Q: What is the target, and where does the binder sit on it?

A: The target is FliS, a flagellar secretion chaperone from Clostridia. The binder, a nanobody, is modelled against a short loop near the target's N-terminus and the helices beside it.

Q: The target sequence is: MNNYGYQNYKQQSISTMTSGELLTLLFDESAKRLTKAEMAVKAENYPEFEACMNRVSEIIRYLDSTLDKTYSIGQEISKLYEYFQFQIARIKAGRNIELIQNLRSMLLDLKNTFKEADRITQAELVKN

The starting nanobody is: EVQLVESGGGLVQPGGSLRLSCAASGFTFSEALMGWFRQAPGQEREFVAAIIVSLDITDYSDSAEGRFTISRDNAKNTVYLQMNSLKPEDTGVYFCARLRISRGRVTADVWGQGTQVTVSS

The two are predicted to dock like this:
């Protein structure tokens, strides 16, 4: 048995975490940070607010890096992540709590979309 | 060349602690998704813990939650597994892995050679 066959066998037998589970973790962390950002604005803790918003931006950048952009749906989701970065900039400029709440809601909606796609498989997020 | 070298295994009594280290080389560690897995004799490898190095975001198996802590040191390109309150069922070979997302799955594309952990009275 060659080294590639052994490594492939090990790889196939150890898939204990789907990308949907990883994405769920990242979306939930983002929502948690947006809740903390809202609380920080209400408490006039602007350094904490900035830190929370920057953290969300970092997570969204990582999420973008996980997309398979050879598929059109991956390119469309990347545009949605660009829109989220634009909303983060608006939130940081105006400290608008309603925009924080809207972004949190959109991230949670996208989480649910990814959970359904993961159930079907990534290969079924198909180019049209 | 990508390499992962585990160390820190050994024999310990139940209730004891061990800290495993995984020294990484040959890739950009700060951008990696890293994990720890373990394999008991006659069993398949099972997930223990993972870390997104750039974000310091961690995830744990049910059996590790509350007892084990994954961490990293970017200056040393090293991932750690702090294991507390060890039980005989934690006995096995512990492997460090570099993980990636592929086709809707998180899979290991590089494995270390493993370090033995034995918990017995």
């Amino acid at each position: 048995m060659n080294n590639y066959g052994y490594q492939n066998y090990k790889q196939q037998s150890i898939s204990t975490m789907t990308s949907g589970e990883l994405l769920t973790l990242l979306f939930d962390e983002s929502a948690k940070r947006l809740t903390k950002a809202e609380m920080a604005v209400k408490a006039e803790n602007y350094p904490e607010f900035e830190a929370c918003m920057n953290r969300v931006s970092e997570i969204i950048r990582y999420l973008d890096s996980t997309l398979d952009k050879t598929y059109s749906i991956g390119q469309e989701i990347s545009k949605l992540y660009e829109y989220f970065q634009f909303q983060i900039a608006r939130i940081k400029a105006g400290r608008n709590i309603e925009l924080i709440q809207n972004l949190r809601s959109m991230l949670l909606d996208l989480k649910n979309t990814f959970k359904e796609a993961d159930r079907i498989t990534q290969a079924e997020l198909v180019k049209n | 060349e990508v390499q992962l070298v585990e160390s820190g295994g050994g024999l310990v009594q139940p209730g004891g602690s061990l800290r495993l280290s995984c020294a990484a080389s040959g890739f950009t560690f700060s951008e990696a998704l890293m994990g720890w897995f373990r394999q008991a004799p006659g069993q398949e490898r099972e997930f223990v813990a993972a870390i997104i190095v750039s974000l310091d975001i961690t995830d744990y198996s049910d059996s590790a939650e509350g007892r084990f802590t994954i961490s990293r040191d970017n200056a040393k390109n090293t991932v750690y597994l702090q294991m507390n309150s060890l039980k005989p069922e934690d006995t096995g070979v512990y492997f460090c892995a570099r993980l990636r997302i592929s086709r809707g799955r998180v899979t290991a594309d590089v494995w270390g050679q493993g370090t033995q952990v034995t918990v017995s009275s």

How should I read the results?

A: Every structure and outcome comes from a computational prediction, with no experiment to confirm it. Residues are numbered sequentially along each chain, not by an antibody scheme. Each trial modifies the incumbent, the best design so far, and is compared with it.

Q: The first trial combines L33F, I101T and R103E. Is this variant predicted to bind worse than the incumbent?

A: Yes, it is predicted to be worse. In CDR1, L33 only grazes target L22 and Y62. In CDR3, I101 rests against target S19, L22 and T66, while R103 has no stable partner. The variant cannot be placed reliably, so no single substitution can be blamed.

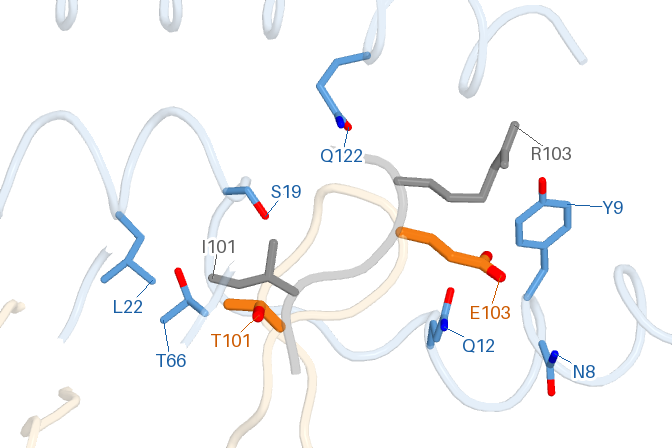
I101T and R103E near target S19, L22 and T66, with old side chains gray, new ones orange and target residues blue. Throughout, dashed lines are the polar contacts of just the one model drawn; the text follows the consensus of the predictions, so the two can differ.

Q: Would A108P count as an affinity-maturing substitution?

A: No, predicted affinity stays about flat, and the incumbent remains. Neither alanine nor proline at this CDR3 position keeps hold of the target, which may explain the indifference.

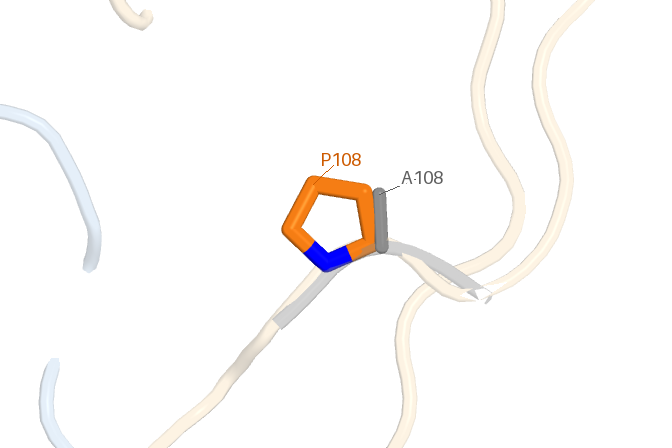
A108P, with the old binder overlaid on the new pose and no target residue near enough to draw.

Q: How does predicted affinity change with G104L, V106Q and A108Y together?

A: It falls sharply. The backbones of binder G104 and V106 hydrogen-bond to those of target S19 and M17 respectively, while A108 has no steady partner. The variant has no trustworthy pose. Bulkier side chains may obstruct the backbone pairing, though their effects cannot be separated.

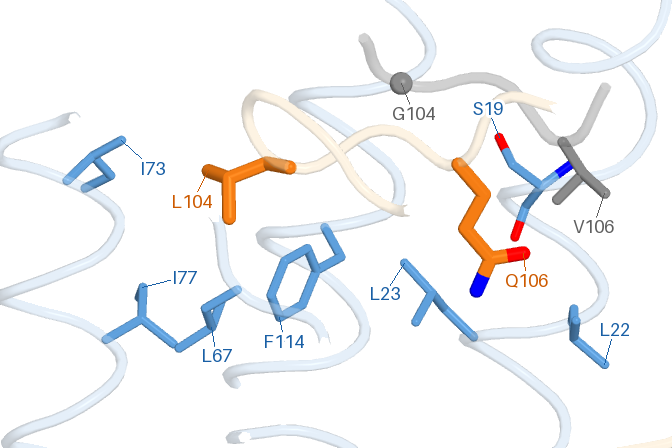
V106Q and G104L with target residues including S19, L22 and L23.

Q: Would the L55H variant bind less well than the incumbent?

A: Yes, far less well, by prediction. In CDR2, L55 nestles against target E58, I59 and Y62, and its backbone hydrogen-bonds to target R55. Histidine yields no dependable pose, suggesting that a polar ring cannot replace leucine's hydrophobic fit.

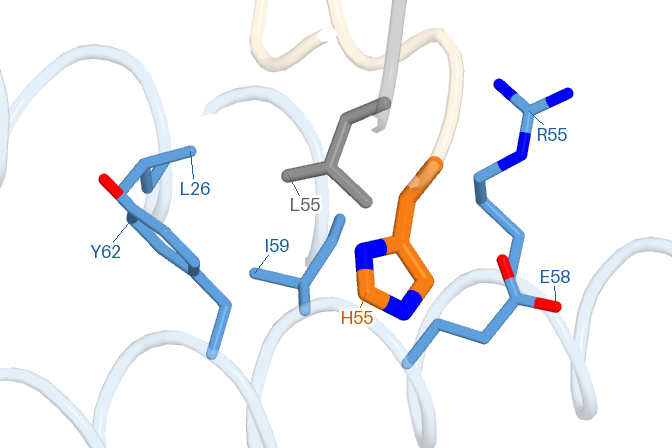
L55H among target L26, R55, E58, I59 and Y62.

Q: Is a variant with D56K, R103F and R105N going to bind worse?

A: Yes, it is expected to. Binder D56 brushes target R55, binder R105 skims target Q12, S15, T18 and S19, and binder R103 makes no lasting contact. The variant's placement is uncertain, and such light contacts do not explain the loss.

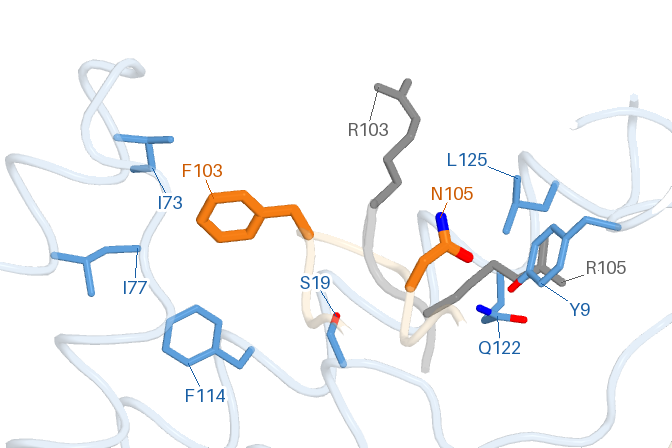
R105N and R103F with target residues including Y9, S19 and Q122.

Q: Is predicted binding lower or higher after D59Y?

A: Higher, so this becomes the incumbent. At this CDR2 position, both aspartate and tyrosine lie against target M17 and L25. An aromatic ring plausibly covers that hydrophobic pair better than a carboxylate does in this pose.

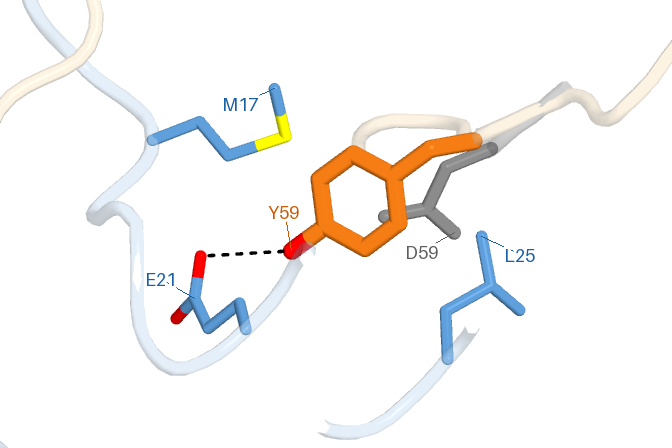
D59Y beside target M17, E21 and L25.

Q: Is the A108L variant worse at binding than the new incumbent?

A: Yes, it is modelled as worse. Leucine turns a glancing touch on target I14 into real packing, but the pose shifts. The framework gains contacts with target Y6, Y9 and M17, while binder G104 loses its backbone pairing with target S19. Binder F47 and V106 also stop packing against target T16 and M17 respectively. The gains apparently fail to repay those losses.

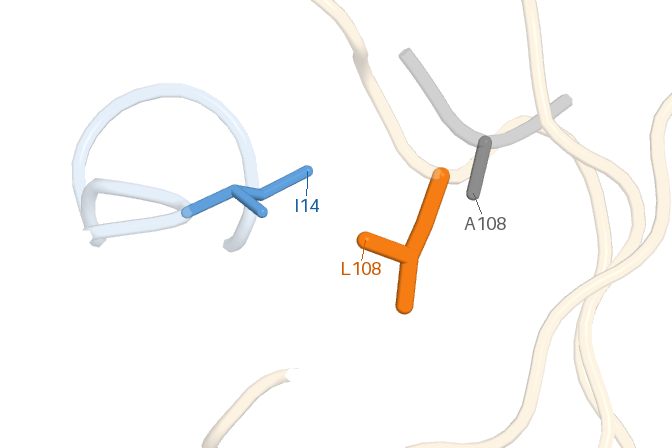
A108L beside target I14.

Q: Would I57F, Y59D and V106G together be considered affinity-maturing?

A: Yes, they mature predicted affinity, and all three carry forward. In CDR2, F57 keeps isoleucine's contacts with target L25 and L26 and adds L22 and E29. The restored D59 touches target L25 but not M17. Binder V106 packs against target M17 and hydrogen-bonds to S15, whereas G106 pairs backbones with target T18, perhaps because glycine allows a closer approach.

The binder also settles differently. Its L33, F37 and F47 now meet target L22, M17 and T18 respectively, while its F47 leaves target T16 and its G104 gives up pairing with target S19. This trial cannot divide the credit.

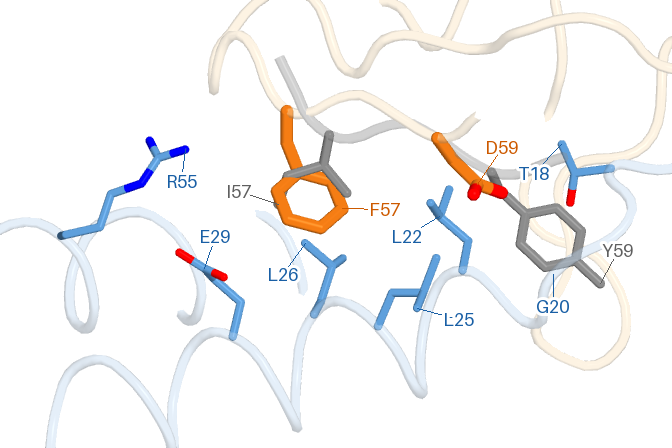
I57F and Y59D near target L22, L25, L26 and E29.

Q: What happens to predicted affinity with D59Y on this background?

A: It falls, so D59 stays. Tyrosine keeps the contact with target L25 and hydrogen-bonds to target E21, but the pose moves. Framework F37 loses target M17, and framework F47 trades target T18 and S19 for M17. The substitution that helps in the earlier pose seems to disturb this one.

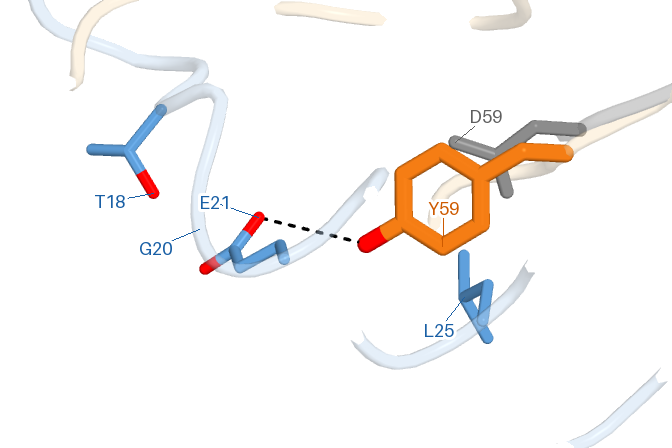
D59Y near target T18, G20, E21 and L25.

Q: Would the L33I variant bind less well than the incumbent?

A: No, it is predicted to bind better and becomes the incumbent. Both side chains lean on target L22, while binder I52 loses its contact with that leucine. Isoleucine branches nearer the backbone and may fit more snugly, but the contacts alone do not explain the gain.

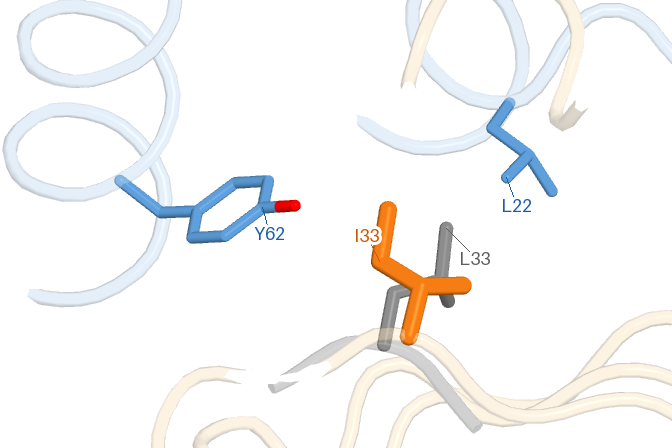
L33I beside target L22 and Y62.

Q: Is the D59I variant going to bind worse?

A: Yes, much worse in the prediction. Aspartate sits against target L22 and L25, and isoleucine against M17 and L25. The framework shifts onto target I14, and binder I33, F37 and F47 lose target L22, M17 and T18 respectively. As with tyrosine on the F57 and G106 background, a bulkier, more hydrophobic residue appears to unsettle the wider interface.

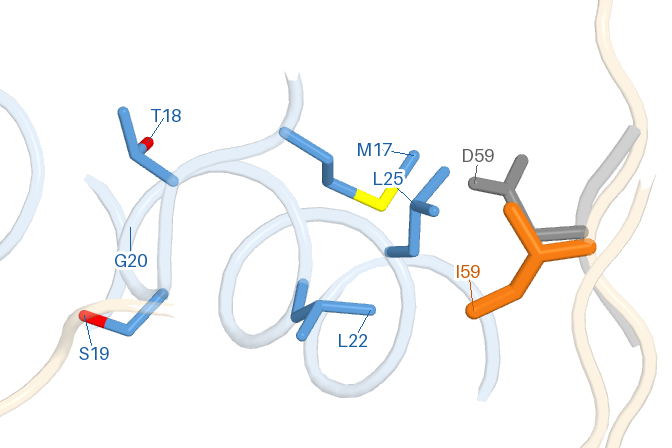
D59I near target M17, T18, L22 and L25.

Q: Is computed binding lower or higher after L55Y?

A: Far lower. Binder L55 now fits among target L26, E58 and Y62, with its backbone still bonded to target R55. Tyrosine gives no convincing pose, and its ring may simply be too large for the space.

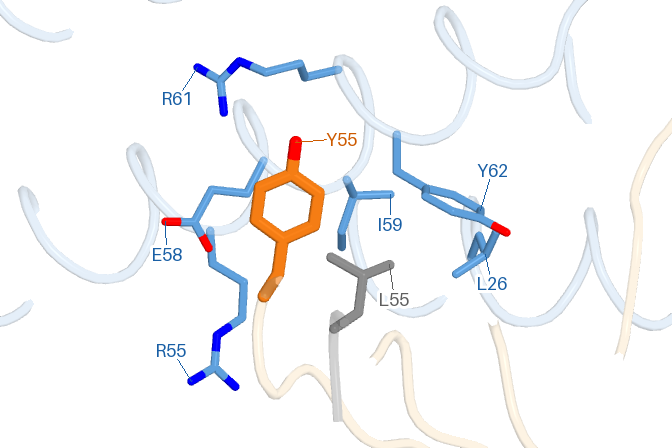
L55Y among target L26, R55, E58 and Y62.

Q: Is the I101S variant a worse binder than the incumbent?

A: Yes, it is predicted to be far worse. Isoleucine presses against target L23, which serine scarcely reaches. In the shifted pose, binder G104 loses its backbone bonds to target L22 and L23, and binder R105 loses its bond to target T18 while picking up Q122. The hydrophobic side chain probably anchors this stretch of CDR3.

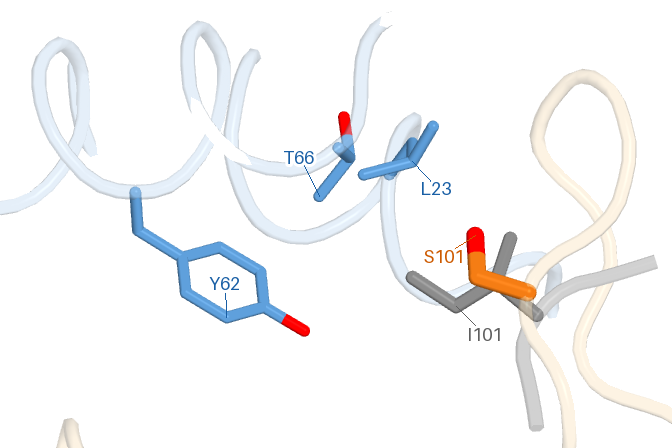
I101S near target L23, Y62 and T66.

Q: Would R105G count as affinity-maturing?

A: No, it severely erodes predicted affinity. Arginine lies along target M17 and E21 and hydrogen-bonds to the backbone of T18 and S19. Glycine only brushes target T18, S19 and D118. The binder moves, also losing some framework packing and the bond from its G104 to target L22. Arginine's reach and hydrogen-bond donors seem to secure the target's loop.

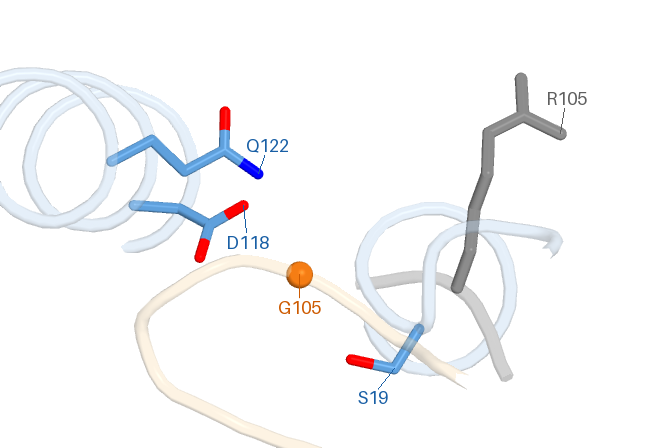
R105G near target S19, D118 and Q122, with the old binder overlaid on the new pose.

Q: How does predicted affinity respond to G104R?

A: It falls steeply. Glycine's backbone bonds to those of target L22 and L23, whereas arginine makes only faint contact with target M17 and T18. The pose changes, pulling binder I33 and F37 off their partners. There is probably no room for a large side chain so close to the target's helix.

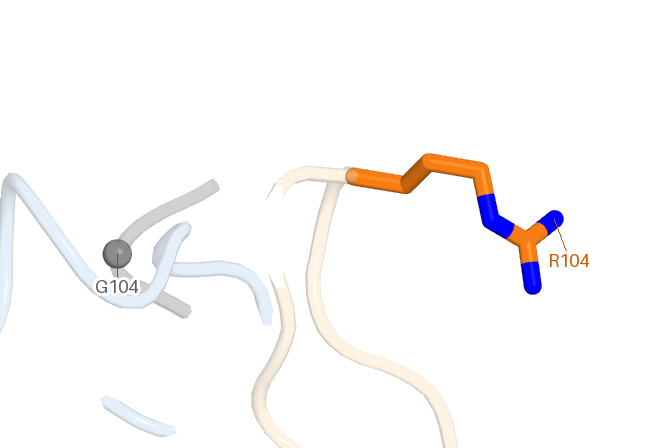
G104R, with the old binder overlaid on the new pose and no target residue near enough to draw.

Q: Would the L55K variant bind less well than the incumbent?

A: Yes, it is expected to bind far less well. Leucine's seat among target L26, E58 and Y62 gives way to an uncertain pose. Lysine could in principle pair with target E58, but this spot seems to need compact hydrophobic packing instead.

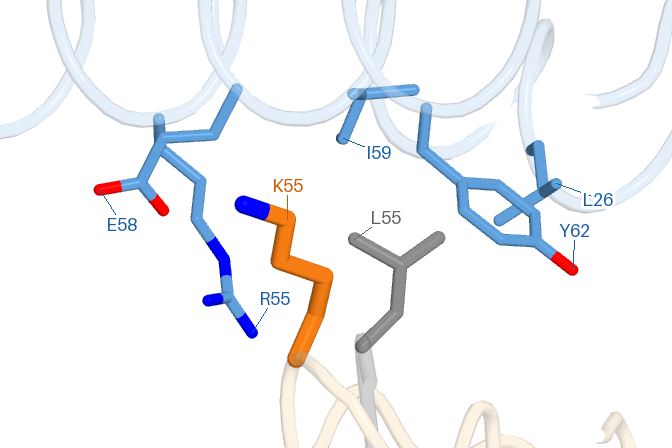
L55K among target L26, R55, E58 and Y62.

Q: Is the L55I variant going to bind worse?

A: Yes, far worse as modelled. Isoleucine retains the backbone bond to target R55 and the packing with E58 and Y62, but misses L26. Binder F37 also loses target M17, and binder R105 loses its bonds to target T18 and S19. Since both isomers are hydrophobic, leucine's shape appears to matter.

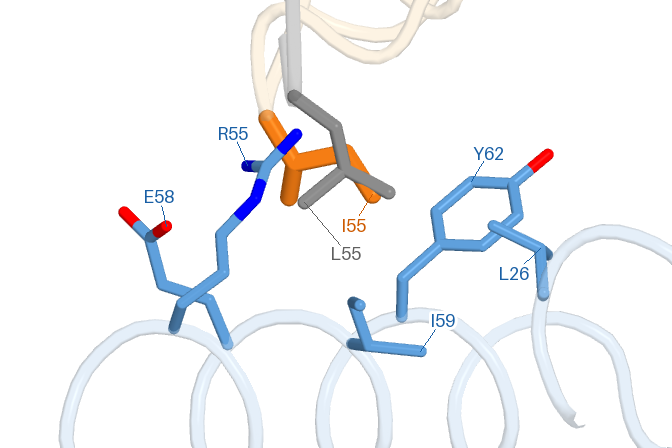
L55I among target L26, R55, E58 and Y62.

Q: Which design is best overall?

A: The one carrying L33I, I57F and V106G, with position 59 back at aspartate. It is predicted to bind far better than the start, with a confidently modelled interface.

Its sequence is: EVQLVESGGGLVQPGGSLRLSCAASGFTFSEAIMGWFRQAPGQEREFVAAIIVSLDFTDYSDSAEGRFTISRDNAKNTVYLQMNSLKPEDTGVYFCARLRISRGRGTADVWGQGTQVTVSS

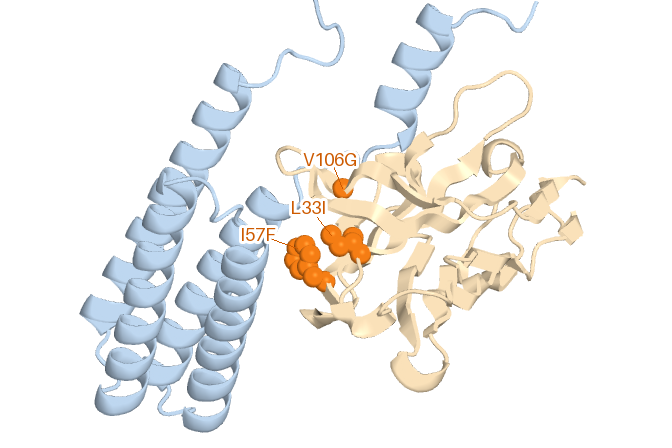
The final complex, with the target pale blue, the binder pale orange and side chains that differ from the start as orange spheres.

Q: What does this target want from a binder?

A: The predictions favor well-shaped hydrophobic cover for target L22, L23, L25, L26 and Y62. The binder supplies it through isoleucines at 33, 52 and 101, leucine specifically at 55, and phenylalanine at 57, though F57 is only assessed alongside G106.

They also favor a CDR3 that hydrogen-bonds to the target's backbone, with glycines at 104 and 106 and arginine at 105, while framework F37, F47 and W111 cover the target from S15 to S19. In this pose, binder position 59 does best as aspartate.

They argue against replacing binder L55, adding bulk at 104, putting a small polar residue at 101 or stripping the side chain from 105. A new local contact, such as leucine makes at 108, is a poor bargain when it displaces established ones.